# Tuning a nanobody against a PTS EIIA domain

The target is a PTS EIIA type-2 domain-containing protein, from a family associated with bacterial sugar uptake.

Target sequence: MTEIKEVIREELIKMELKKRNKREVILELIDLLYEYGVVKDKEKFFEDVWAREQITPTGVGFGVAIPHAKSSAVVSPVVAIGKSSRGVDFEAIDDKPVHLVFLIGVPENARDLHLKILSSLSRRLVHEEFREALMRAKSPHEIVEILSKNIEG

Starting nanobody: QVQLQESGGGLVQAGGSLRLSCTTSGFTSSIKVISWFRQAPGEEREFVGAILLALGFIYYADSVKGRFTISRDNAKNTFYLQMNSLKTEDTAVYYCAAAVGSRIKVTRPSSYNYWGQGTQVTVSS

The two are predicted to dock like this:
Amino acid sequence: MTEIKEVIREELIKMELKKRNKREVILELIDLLYEYGVVKDKEKFFEDVWAREQITPTGVGFGVAIPHAKSSAVVSPVVAIGKSSRGVDFEAIDDKPVHLVFLIGVPENARDLHLKILSSLSRRLVHEEFREALMRAKSPHEIVEILSKNIEG
Amino acid sequence: QVQLQESGGGLVQAGGSLRLSCTTSGFTSSIKVISWFRQAPGEEREFVGAILLALGFIYYADSVKGRFTISRDNAKNTFYLQMNSLKTEDTAVYYCAAAVGSRIKVTRPSSYNYWGQGTQVTVSS
């Protein structure tokens, strides 16, 4: 099983998202991945994430969204994380704003790795205390620590 | 086609507990969300709770949080609503519903493609 800590980097965490809607937040996080060098084609990755989002929206509620795609534009498996104190209109299925966005990208040859990463995150994100810890975190380092060590809840 | 059948309704005193069941059949692999709604006479259907099957997120209306619990038994294709600390205002016909579409809002009846026939829950003082 892929450990979530292996795909998360402090440099890929935005402590406060600038954008307030689904399309623009996905683009904002893709820009971060491109600047880091793990996405080589911003437009292609956006197209793949957006197409997946149209199948079933990934705003799963409780302030959480998990947009994702397998894409030829992605160099290595990665998660970009954005926090929003103001909230994002992510069309979440509970009709509430999203405050934590996890954008997952994997290379095209990674088979079902994106689903494994999604499942691993979801097992922890269903717990309110885990979500609250992430929202209270004051730095990307703290976010990485919570995601790396908080298996017990 | 998806078919849903509720059971477990009945008469219970306030403060008591009751467990409802929703058994699913047909193309159950197409189901993305299972939900419970309730309807008192003369009222619109009110959201009670839901489970997002692929990821395990469970949603509750504020009026039932802490008192009601949704669970599942995959082997029986059955979903449960455990209702504790029942109040007279919980009296209603309870429905389970299934959403298979791509545009789901868990609290909205219009998101759900299939509905059970309902089971009556009556809470006496």

The target site combines helical residues, including Q54, L118, S122, L125 and V126, with loops around T56–F62 and E91–D95. Numbering runs sequentially along each chain, without an antibody scheme. All structures and binding outcomes here are computed, not measured.

Each design mutates the template, meaning the best nanobody so far.

## 1. F57P and I58V

In the binder's CDR2, F57 rests on target V60, F62, L125 and V126, while I58 grazes F62. Is F57P with I58V a predicted gain-of-affinity change?

Prediction: No, it greatly reduces affinity. No reliable binding arrangement emerges. Proline removes the aromatic ring and may distort the backbone, though I58V could contribute.

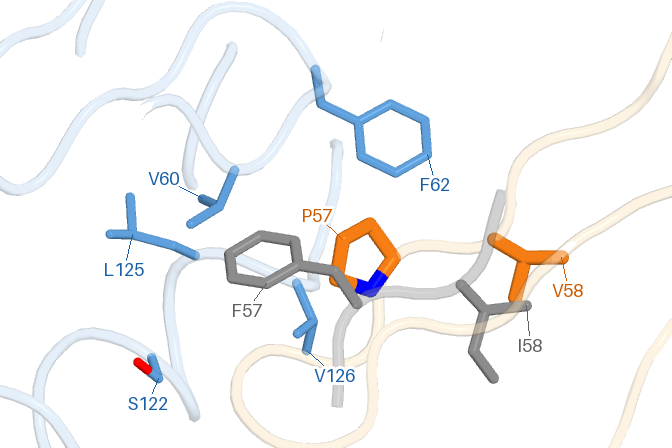
F57P and I58V, with old side chains gray, new ones orange, and target V60, F62, L125 and V126 blue. Each close-up shows one of several predicted models, with close polar atoms joined by dashes; the text goes by what most predictions agree on, which may be fewer bonds.

## 2. F57Y and R108H

Binder F57 covers that hydrophobic patch, and CDR3's R108 forms a salt bridge with target D95. Would the modelled nanobody bind better or worse after F57Y and R108H?

Prediction: Far worse. The nanobody cannot be placed with confidence. Burying a hydroxyl, giving up a dependable positive charge, or both could be responsible.

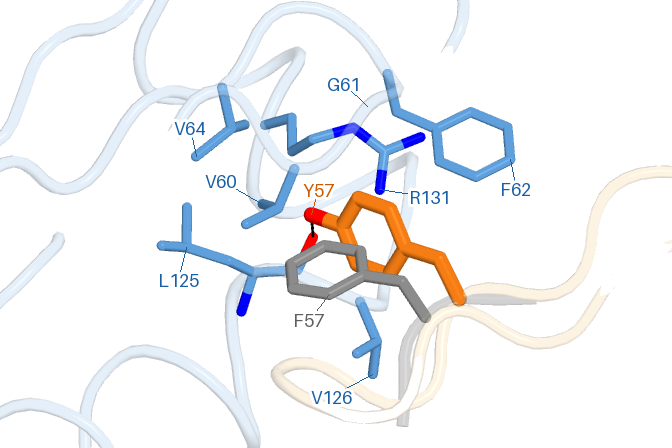
F57Y beside target V60, F62, L125 and V126.

## 3. K32P and V106I

CDR1's K32 brushes target I55 and T56. CDR3's V106 contacts target I93 and D94, with a backbone hydrogen bond to I93. How is the computed favourability of binding affected by K32P and V106I?

Prediction: It goes up, and this design becomes the template. P32 settles against target T56, and I106 keeps valine's contacts. Binder S102 and I104 gain packing on target Q54 and P57, although binder Y59 stops packing against target V60 and binder K105 loses its hydrogen bond to target E91. A stiffer loop or a larger hydrophobic side chain may help.

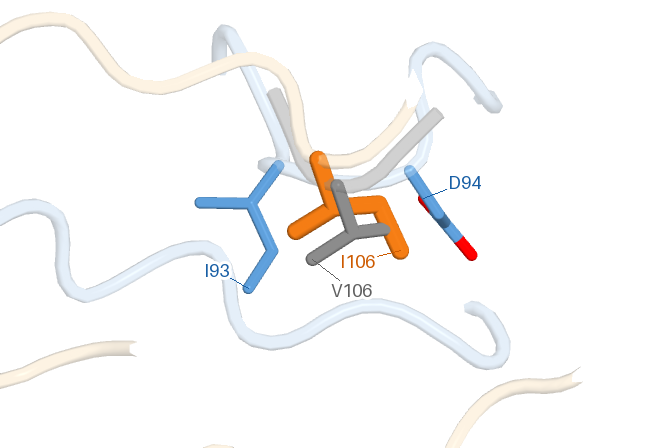
V106I beside target I93 and D94.

## 4. L55F and I104V

CDR2's L55 touches target V60, L118 and S122, and CDR3's I104 touches target P57 and I93. Is the L55F, I104V variant expected to keep, gain or lose binding?

Prediction: Likely to lose binding. F55 reaches target T58, I66 and H68 but leaves S122, and V104 hardly reaches its partners. Either change in fit could explain the loss.

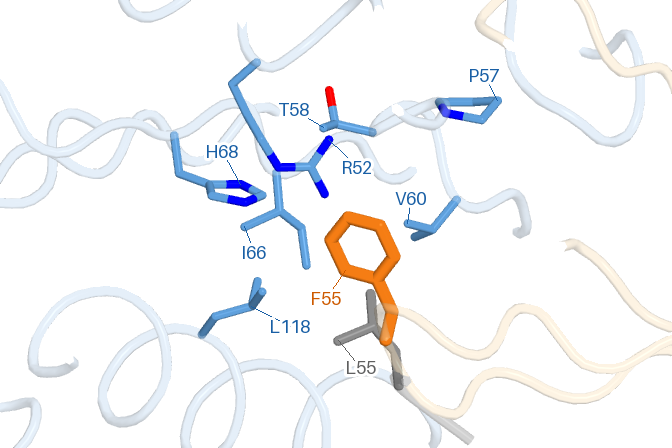
L55F among target T58, V60, I66, H68 and L118.

## 5. S102F and I104V

In CDR3, S102 lies against target Q54, and I104 against target P57 and I93. Does S102F with I104V bring a predicted gain of affinity?

Prediction: No, it reduces affinity. F102 finds no new partner, and V104 only skims target I93. Shortening I104 is the shared suspect in this design and the previous one.

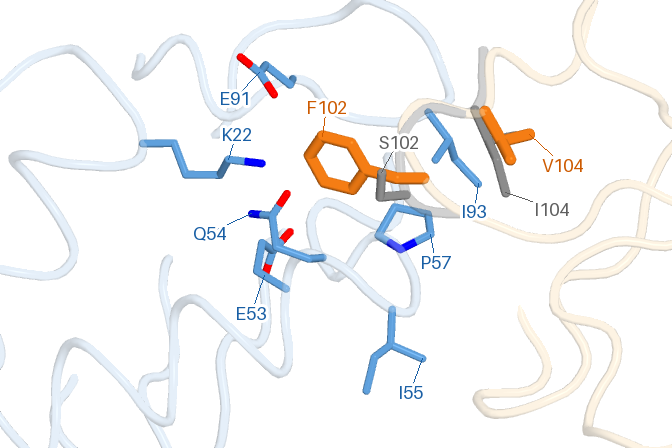
S102F and I104V near target Q54, P57 and I93.

## 6. P32K and L53P

Binder P32 sits on target T56, while CDR2's L53 has no lasting target contact. Should we expect better or worse binding after P32K and L53P?

Prediction: Neither, it should be similar, and the template stays. K32 hydrogen-bonds to the target's I55 backbone, perhaps offsetting the packing that binder S102 and I104 lose on target Q54 and P57.

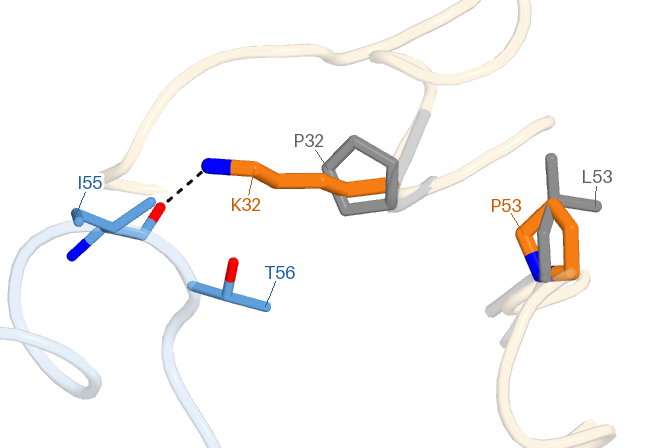
P32K and L53P with target I55 and T56.

## 7. L53P and K105R

Binder L53 makes no steady contact. CDR3's K105 pairs with target D95 and hydrogen-bonds to the A92 backbone. How do L53P and K105R affect the modelled favourability of binding?

Prediction: It goes up, and both mutations enter the template. R105 keeps the salt bridge but not the hydrogen bond, P53 remains out of steady contact, and binder Y59 now meets target G61. Arginine may suit this acidic loop, or proline may steady CDR2; the contacts do not settle it.

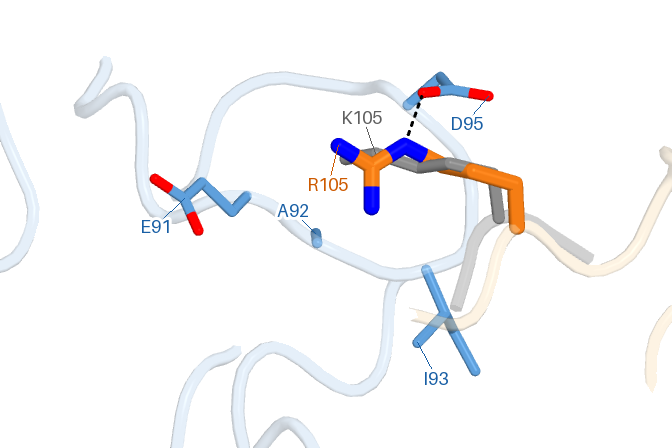
K105R beside target E91, A92 and D95.

## 8. L52G and F57W

CDR2's L52 bridges target V60 and I93, and F57 covers target V60, F62, L125 and V126. Would you expect the L52G, F57W variant to keep, gain or lose binding?

Prediction: Likely to lose binding. W57 keeps those partners and hydrogen-bonds to target S122, but G52 scarcely reaches target I93. Binder P53 picks up contact with I93 as binder I104 loses it. Removing leucine plausibly leaves a gap that rearrangement cannot repair, though tryptophan's bulk may also matter.

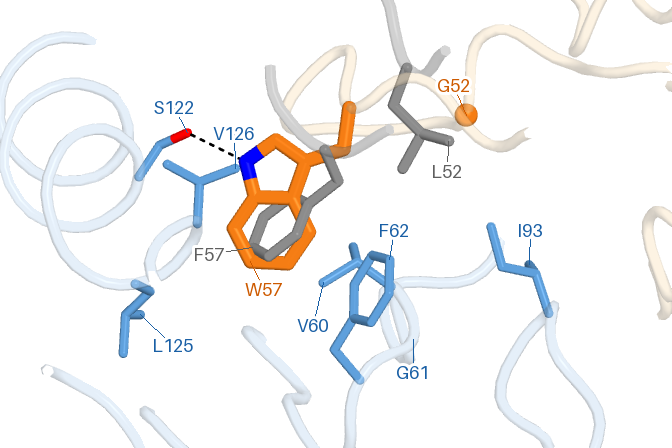
F57W and L52G with target V60, F62, I93 and S122.

## 9. L55S

Binder L55 nestles against target V60, L118 and S122. Is L55S predicted to be a gain-of-affinity substitution?

Prediction: No, it sharply reduces affinity. Serine loses target L118 and only grazes the other two. New backbone hydrogen bonds from CDR3 to target Q54 and I55 do not compensate, suggesting that this patch needs hydrophobic bulk.

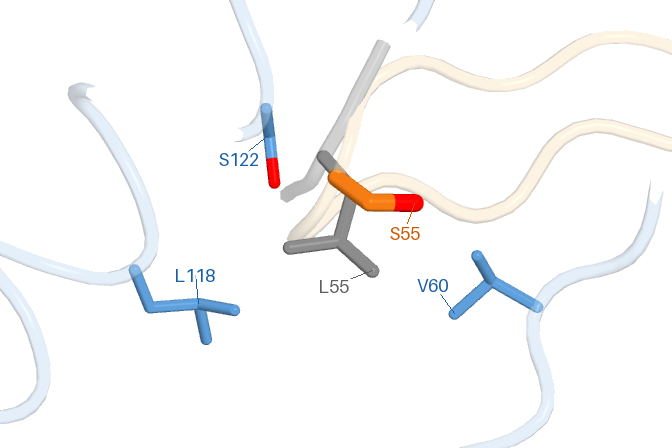
L55S beside target V60, L118 and S122.

## 10. Y59I

CDR2's Y59 contacts target G61, F62 and I93 and hydrogen-bonds to the V60 backbone. Would predicted binding be better or worse after Y59I?

Prediction: Much worse. I59 retains target F62 and I93 but loses G61 and the hydrogen bond. The missing ring, the missing hydroxyl or both could explain it.

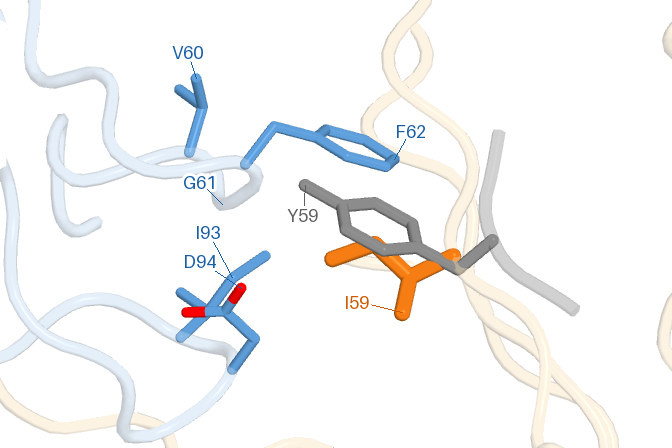
Y59I among target V60, G61, F62 and I93.

## 11. V33F

CDR1's V33 lightly touches target I93. How is the computed thermodynamic favourability of binding affected by V33F?

Prediction: It goes down. F33 presses against I93, but binder L52, L55 and Y59 lose contact with target I93, V60 and G61, respectively. The ring probably nudges CDR2 out of position.

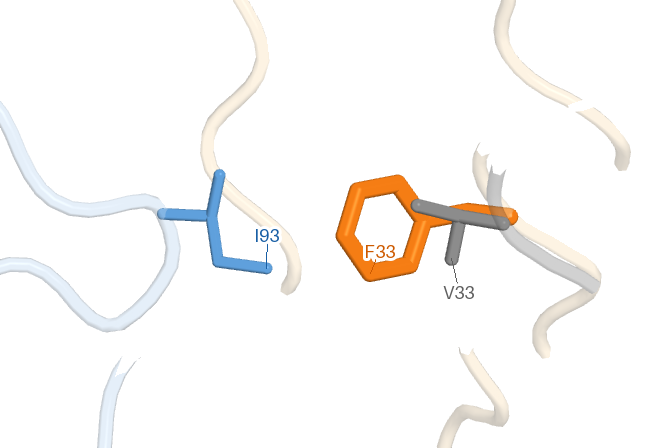
V33F beside target I93.

## 12. P32H and Y59W

Binder P32 touches target T56, while binder Y59 meets target G61, F62, I93 and the V60 backbone. Is the P32H, Y59W variant expected to keep, gain or lose binding?

Prediction: Likely to lose binding. H32 has no stable contact. W59 lies against target V60, F62, I93 and D94, with its hydrogen bond now to D94. Lost CDR1 packing or an oversized ring may be the cost.

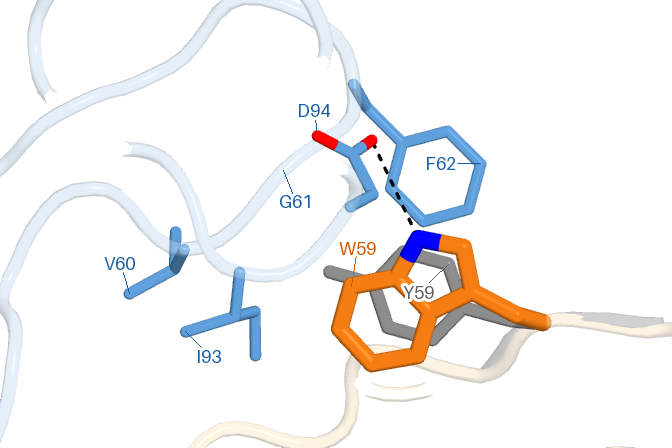
Y59W among target V60, F62, I93 and D94.

## 13. G101E

CDR3's G101 skims target I55, T56 and P57. Is G101E expected to be a gain-of-affinity substitution?

Prediction: No, it reduces affinity. E101 makes only glancing contacts, although binder S102 gains a hydrogen bond to the target's Q54 backbone. The contacts explain little; the loop may need glycine's flexibility.

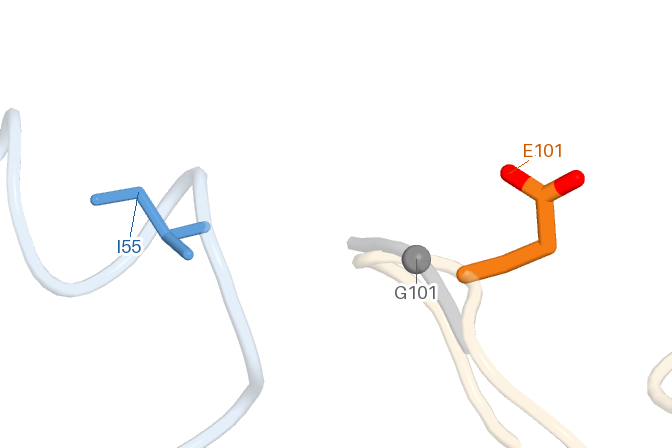
G101E beside target I55.

## 14. Y59F

Binder Y59 hydrogen-bonds to the target's V60 backbone and rests on G61, F62 and I93. Would the modelled nanobody bind better or worse after Y59F?

Prediction: Better, and this becomes the template. F59 gives up the hydrogen bond, keeps the packing and adds target D94. Set beside Y59I, this suggests that the flat ring is what matters, and that the hydroxyl's bond may not repay the cost of shedding water.

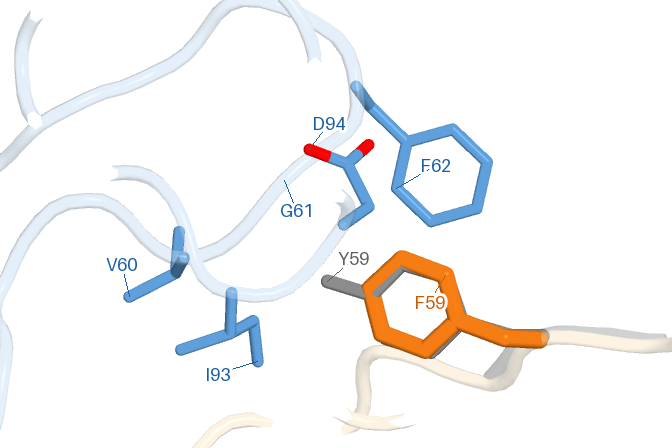
Y59F among target G61, F62, I93 and D94.

## 15. L55I and F59I

Binder L55 contacts target V60, L118 and S122, its backbone hydrogen-bonding to S122. Binder F59 covers target G61, F62, I93 and D94. How do L55I and F59I affect the predicted favourability of binding?

Prediction: It goes down steeply. I55 retains only target V60, and I59 only target F62. Both remain hydrophobic, so shape appears to matter as well.

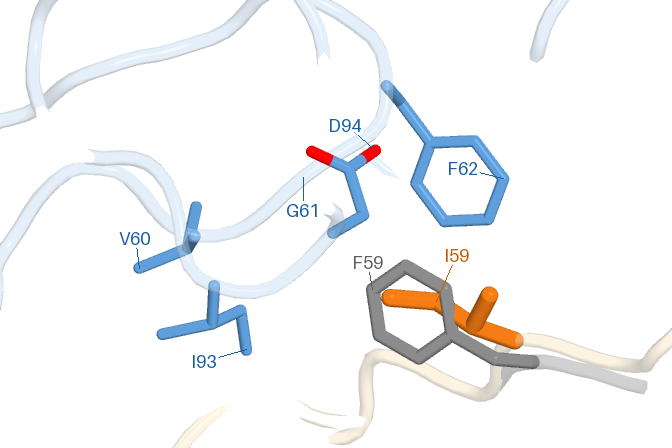
F59I with target G61, F62, I93 and D94.

## 16. L55F and I58T

Binder L55 sits against target V60, L118 and S122, and binder I58 brushes target F62. Would you expect the L55F, I58T variant to keep, gain or lose binding?

Prediction: Likely to lose binding. F55 again trades target S122 for T58, I66 and H68. CDR3 gains backbone hydrogen bonds, but its R108 loses the salt bridge to target D95. Phenylalanine may shift the fit, though neither design containing L55F isolates it.

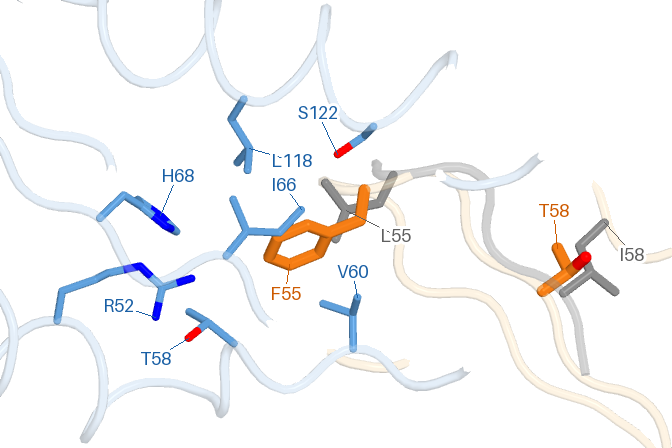
L55F and I58T with target V60, I66, H68 and L118.

## 17. I104A

Binder I104 spans target P57 and I93. Is I104A a predicted gain-of-affinity substitution?

Prediction: No, affinity falls greatly. Alanine hardly reaches either residue. Together with the milder losses in designs containing I104V, this suggests that the position needs hydrophobic reach.

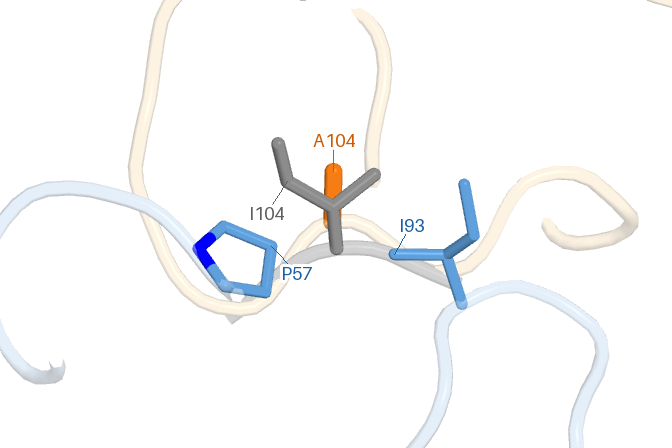
I104A beside target P57 and I93.

## 18. F59L and R105Y

Binder F59 contacts target G61, F62, I93 and D94. Binder R105 pairs with target D95 and, in this template, hydrogen-bonds to the E91 backbone. Would computed binding be better or worse after F59L and R105Y?

Prediction: Far worse. L59 keeps only target F62, and Y105 touches target D95 without a salt bridge. Losing the ring, the charge or both is the likely cause.

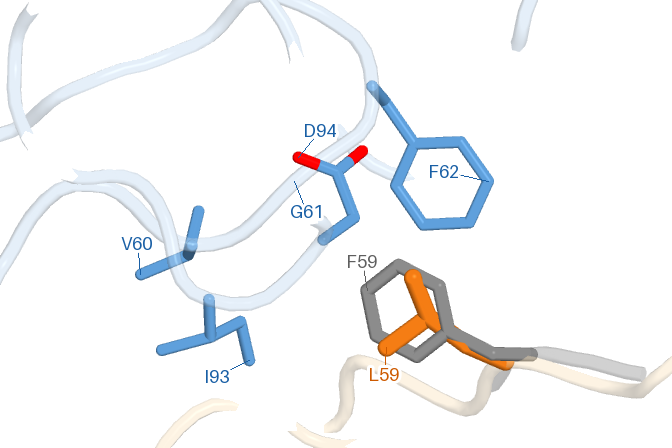
F59L with target G61, F62, I93 and D94.

## What this target wants

The best design comes from design 14 and carries K32P, L53P, Y59F, K105R and V106I. It is predicted to bind far better than the start, with a confidently modelled interface.

Final nanobody: QVQLQESGGGLVQAGGSLRLSCTTSGFTSSIPVISWFRQAPGEEREFVGAILPALGFIFYADSVKGRFTISRDNAKNTFYLQMNSLKTEDTAVYYCAAAVGSRIRITRPSSYNYWGQGTQVTVSS

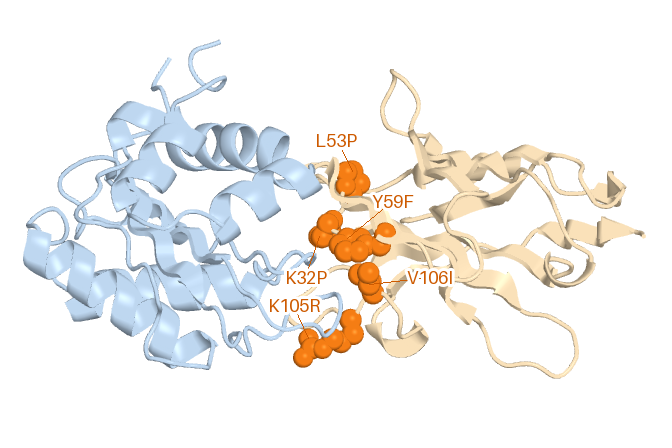
The final complex, with the target pale blue, the binder pale orange and the mutated side chains as orange spheres.

The predictions favor a closely fitted hydrophobic CDR2. Its L52 bridges target V60 and I93, its L55 meets target L118 and S122, and its F57 covers target V60, F62, L125 and V126. At binder position 59, phenylalanine fares best of the residues tried, and Y59F is the only gain traced to a single mutation.

In CDR3, they favor glycine at 101, isoleucine's reach at 104, and a hydrophobic residue at 106 whose backbone pairs with target I93. Positive side chains at 105 and 108 complement target D95, though their individual contributions, like those of binder P32, P53 and I106, remain unresolved.

The predictions argue against shrinking binder positions 55 or 104, removing the ring at 59, or putting a bulky ring at 33. Paired mutations also caution against replacing L52 or F57. An extra hydrogen bond does not rescue modelled binding in the designs that give up this core hydrophobic packing.